# Mutating a minibinder against a bacterial DJ-1/PfpI family protein

A methionine on one of the target's helices offers a long, flexible, nonpolar side chain to the binder. Beside it, strands and loops present more hydrophobic surface, backbone groups and a few charges. The target is a bacterial DJ-1/PfpI family protein, and the binder has 63 residues.

Target sequence: MNKPLLGQKIAVLVASGFSEKDLVLTQKQLMAAGAEMKIVSMNKGLVNSWNGQGWGLNFAADMALNETLAADFTMLLVPGGQRSIDKLKMTAHTKRIFKGFMMAEKPVAMFDEALELMDFSEMGEGYMVSGSEAMKEAMVARGAEWSDEMVSVSNNMITVRSDAENTEEGAIEVIKFFMESVSSSEPETLAA

Starting binder: DIAEARLKKIFKIAYKYSKKGDPDSDELAKMYYQVAVNNGKLFIDLSKEEVKKLYKKFVKENQ

All structures and binding effects here, however plausible, are computed rather than measured.

That methionine, target Met31, meets Ile2 and Ala3 from the binder's first helix and Phe43 from its second. Each design is built from, and compared with, the best so far, called the working design.

## I2T and R6I

Binder Ile2 touches target Met31, Gly34 and Ala35. Binder Arg6 rests on Ile39, hydrogen-bonds to the Met37 and Ala60 backbones, and pairs with Asp62. With both mutated, predicted binding is far looser. No reliable pose emerges, and neither mutation can be blamed alone.

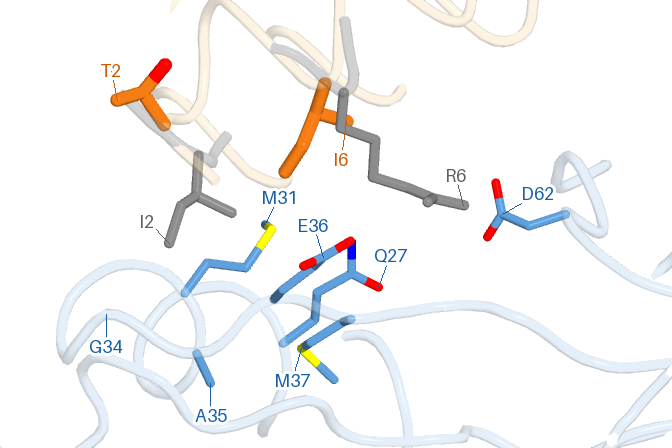
I2T and R6I overlaid on the earlier pose near target Met31 and Asp62, with old side chains gray, new ones orange and target residues blue. The close-ups each come from a single predicted structure, whose polar contacts are dashed; a bond that most other predictions lack is treated as absent in the text.

## R6W and N39Q

This design replaces binder Arg6, the partner of target Asp62, and Asn39, which grazes target Gln27. Modelled binding drops. Trp6 reaches target Met31, but Ile2, Ala3 and Phe43 all lose it, while Gln39 only brushes Phe59 and Ala60. The bulky indole may displace its neighbours, though the mutations are not separated.

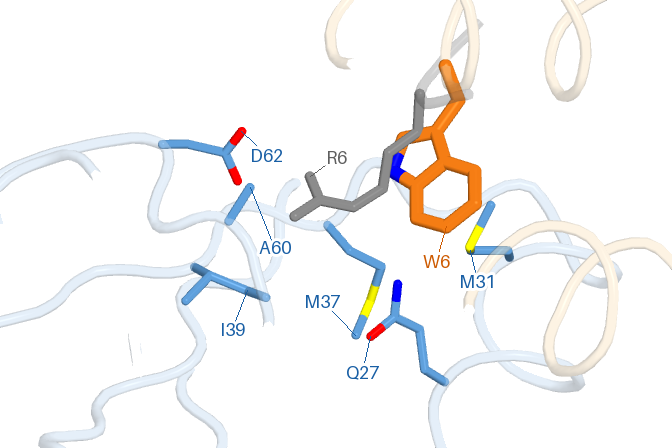
R6W with target Met31, Ala60 and Asp62.

## K9R

Binder Lys9 forms a salt bridge with target Asp62, close to the like charge of target Lys38. The computed effect of arginine is strongly unfavorable. The binder has no dependable placement, so contacts cannot explain why a swap that preserves charge costs so much.

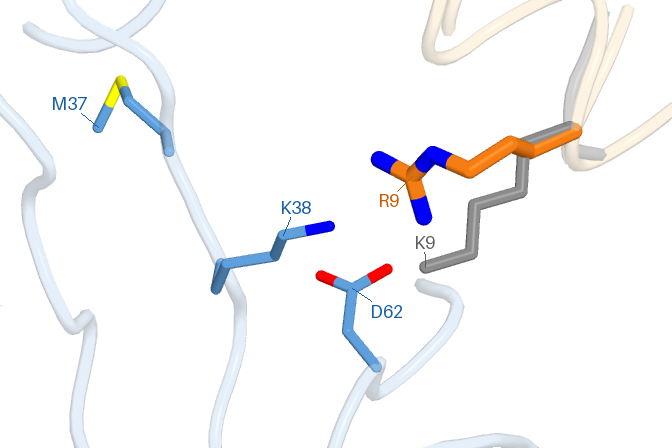
K9R superimposed on the earlier pose beside target Met37, Lys38 and Asp62.

## R6V and L42Y

Binder Arg6 ties into the target's backbone and Asp62, while Leu42 lies against target Val24. The double mutant is expected to bind much more loosely. Its pose is uncertain; lost polar bonds, a crowding tyrosine, or both could be responsible.

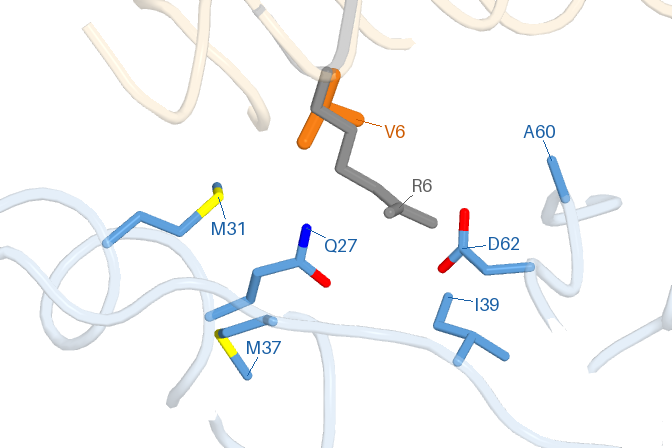
R6V overlaid on the earlier pose near target Met31, Ala60 and Asp62.

## F43V

Binder Phe43 spans target Gln27, Lys28, Met31 and Phe59. With valine, binding falls sharply in the model. No convincing pose remains, probably because a short, branched side chain cannot cover the surface the ring does.

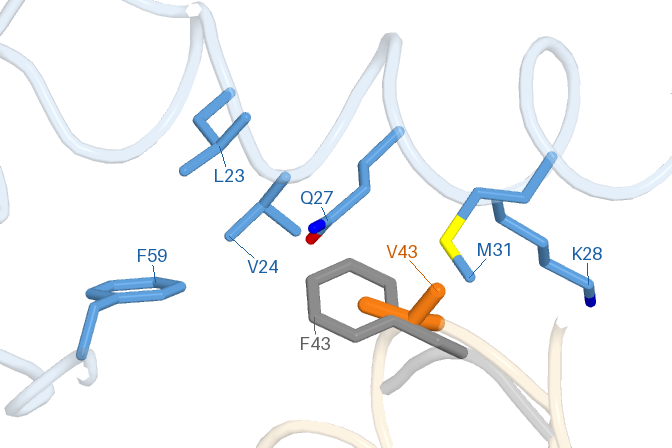
F43V among target Gln27, Lys28, Met31 and Phe59.

## N39Y

Binder Asn39 makes only glancing contact with target Gln27. The predicted effect of tyrosine is about neutral. The ring skims target Gln27 and Met31, while Ile2 loses Met31 and Gly34, and Ala3 loses Met31. The added bulk appears to find no snug fit in this pose.

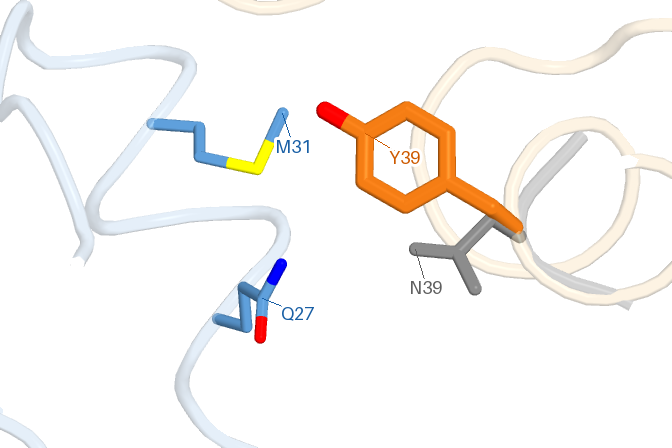
N39Y beside target Gln27 and Met31.

## I10F

Binder Ile10 lies just within reach of target Ala60. With phenylalanine, the design is expected to bind far more loosely. It has no trustworthy pose. So marginal a contact hardly explains this, and the ring may instead disturb the binder's own packing.

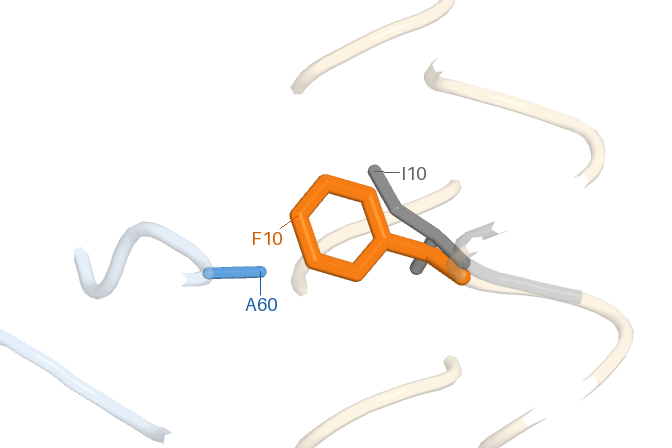
I10F superimposed on the earlier pose near target Ala60.

## N38S

Binder Asn38 rests against target Leu57. Serine makes modelled binding drop steeply. The complex is no longer well defined, perhaps because serine lacks the reach and shape of the amide.

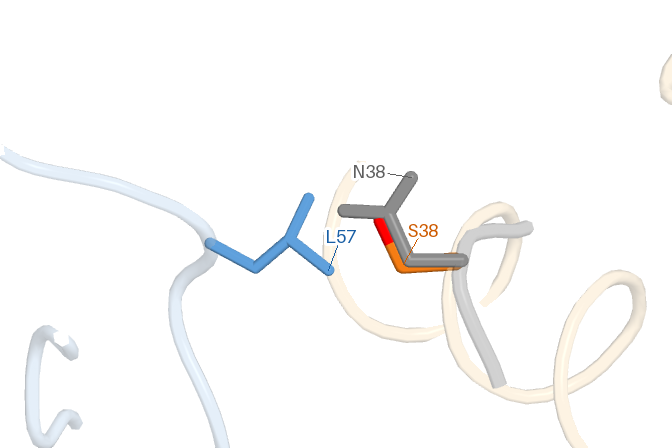
N38S beside target Leu57.

## I10V

Valine trims one carbon from binder Ile10, at the fringe of target Ala60. The computed effect is strongly unfavorable. Val10 still grazes Ala60, but Ile2 and Ala3 lose target Met31, and Lys9 loses Asp62. With both larger and smaller replacements faring poorly, isoleucine may help position the first helix.

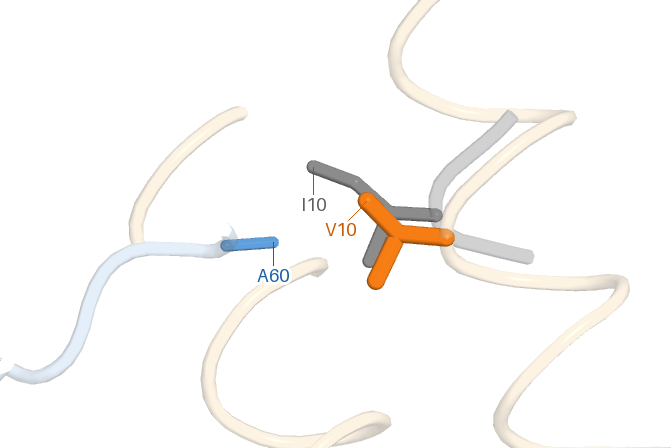
I10V near target Ala60.

## N38V

Valine replaces binder Asn38, the neighbour of target Leu57. Predicted binding is much looser, and no reliable pose is found. A nonpolar side chain might seem a natural partner for leucine, but the serine and valine results together suggest that asparagine's length or hydrogen bonding matters.

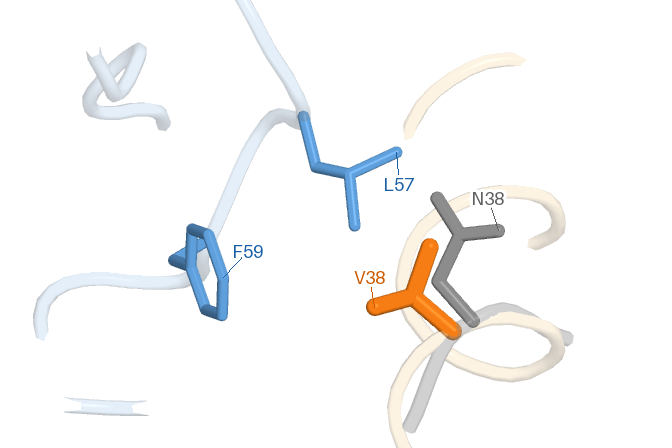
N38V overlaid on the earlier pose by target Leu57 and Phe59.

## L28V

Binder Leu28 lightly touches target Leu46. With valine, binding falls a long way in the model. Val28 keeps no consistent target contact, Lys9 loses Asp62, and Phe43 loses Phe59. These distant losses suggest a shifted binder, possibly because valine suits a helix less well than leucine.

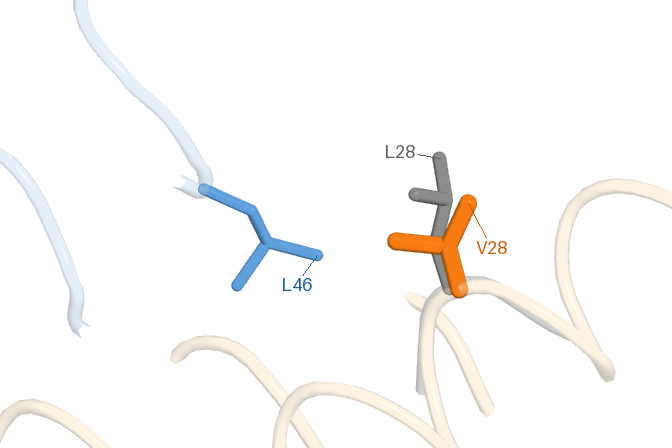
L28V near target Leu46.

## F43A

Alanine removes the ring that binder Phe43 sets between target Met31, Phe59, Gln27 and Lys28. The predicted effect is heavily unfavorable. As with valine, the placement is uncertain, consistent with the ring acting as an anchor.

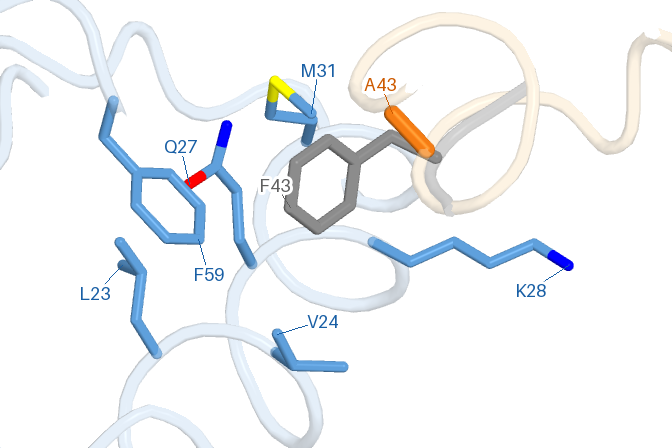
F43A facing target Gln27, Lys28, Met31 and Phe59.

## M31Q

The binder's own Met31 leans on target Leu46. With glutamine, predicted binding is tighter, and this becomes the working design. Gln31 keeps the same partner, so the contacts do not explain the gain. An amide of similar length may suit a partly exposed position.

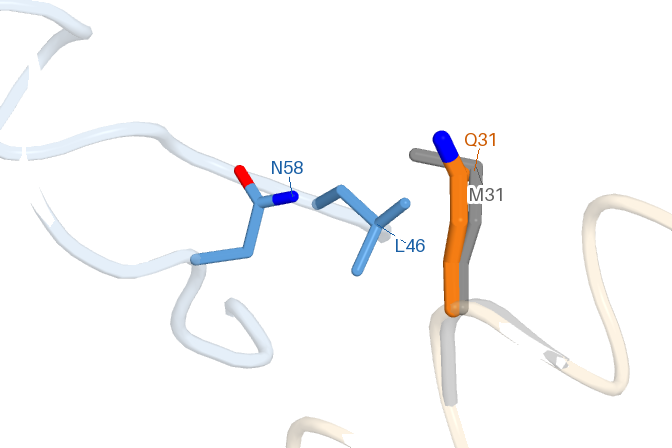
Binder M31Q beside target Leu46 and Asn58.

## R6L

In the M31Q background, binder Arg6 bonds to the backbone of target Ala60 and pairs with Asp62. With leucine, modelled binding rises, and R6L is carried forward.

Leu6 trades those polar bonds for contact with target Met31. Leucine favors helices and may fit here without tryptophan's bulk. The earlier isoleucine, valine and tryptophan designs each carried a second mutation and lacked Gln31, so they do not give a clean ranking of side chains.

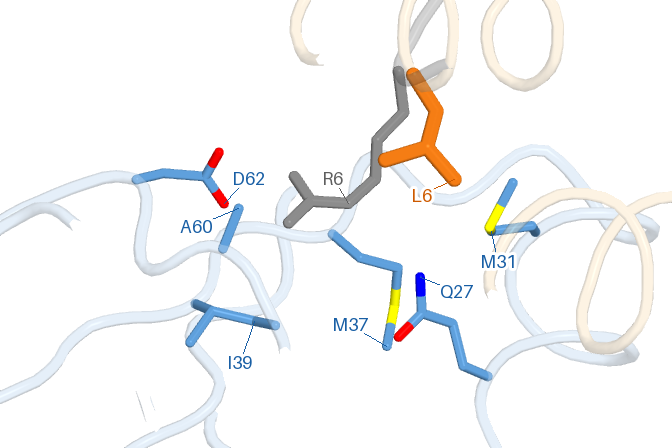
R6L with target Met31, Ala60 and Asp62.

## K9R and N39Y

Binder Lys9 still pairs with target Asp62 near Lys38, while Asn39 now has no lasting target contact. The computed effect of the pair is favorable, and both join the working design.

Arg9 keeps the salt bridge, lies along target Lys38 and hydrogen-bonds to the Met37 backbone. Tyr39 rests on target Phe59 and bonds to the Ala60 backbone. Elsewhere, binder Ile2 gains Ala35 and Val35 loses Phe59.

The new residues may take over backbone sites that Arg6 originally held. Alone in the starting binder, K9R was predicted to be far worse and N39Y about neutral, so the gain seems to depend on their pairing, the new background, or both.

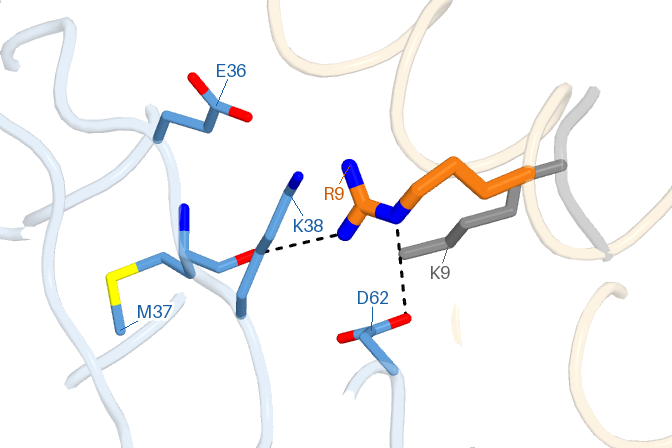
K9R with target Glu36, Met37, Lys38 and Asp62.

## F43I

Binder Phe43 still bridges target Gln27, Lys28, Met31 and Phe59. With isoleucine, predicted binding is looser, and phenylalanine stays. Ile43 reaches only Gln27, although binder Val35 regains Phe59. Together with valine and alanine, this suggests that hydrophobicity cannot substitute for the ring's breadth.

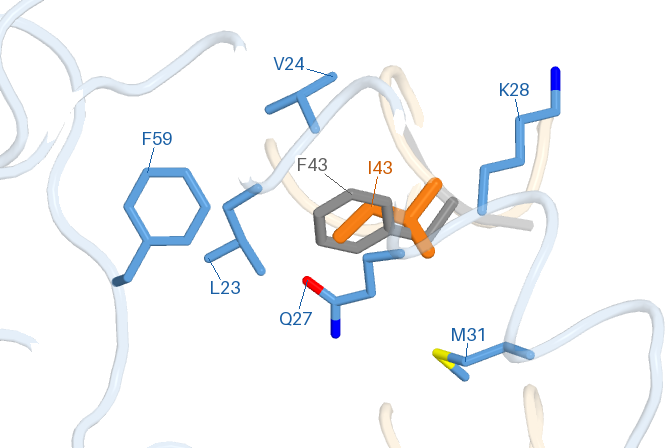
F43I among target Gln27, Lys28, Met31 and Phe59.

## The resulting binder

The best design overall carries R6L, K9R, M31Q and N39Y. It is predicted to bind far better than the start, with a confidently modelled interface.

Final binder: DIAEALLKRIFKIAYKYSKKGDPDSDELAKQYYQVAVNYGKLFIDLSKEEVKKLYKKFVKENQ

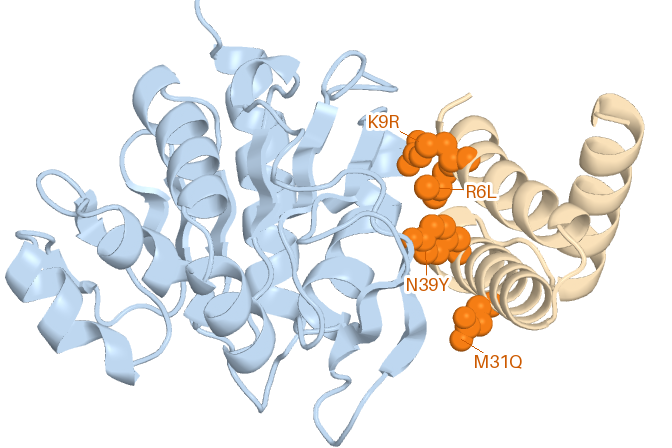
The final complex, with the target pale blue, the binder pale orange and the mutated side chains as orange spheres.

## What this target wants

The predictions favor nonpolar cover around target Met31, supplied by binder Ile2, Leu6 and Phe43. Position 43 is best served by a broad aromatic ring that also reaches Gln27, Lys28 and Phe59.

Along the target's strands, they favor long side chains that can hydrogen-bond to backbone. Binder Arg9 reaches Met37 while pairing with Asp62, and Tyr39 reaches Ala60 while covering Phe59. Their benefit appears only as a pair, alongside Leu6 and Gln31.

Target Leu46 takes binder Gln31 and Tyr32, the latter also bonding to its backbone, and target Leu57 takes Asn38. Binder Val35 on Asn58, Leu42 on Val24 and the Asp45 salt bridge to Lys28 complete the modelled interface, though none is tested in isolation.

The predictions argue against smaller aliphatic residues at binder position 43, serine or valine at 38, and valine at 28. They also discourage phenylalanine or valine at 10, where a residue that scarcely meets the target may still help hold the binder in place.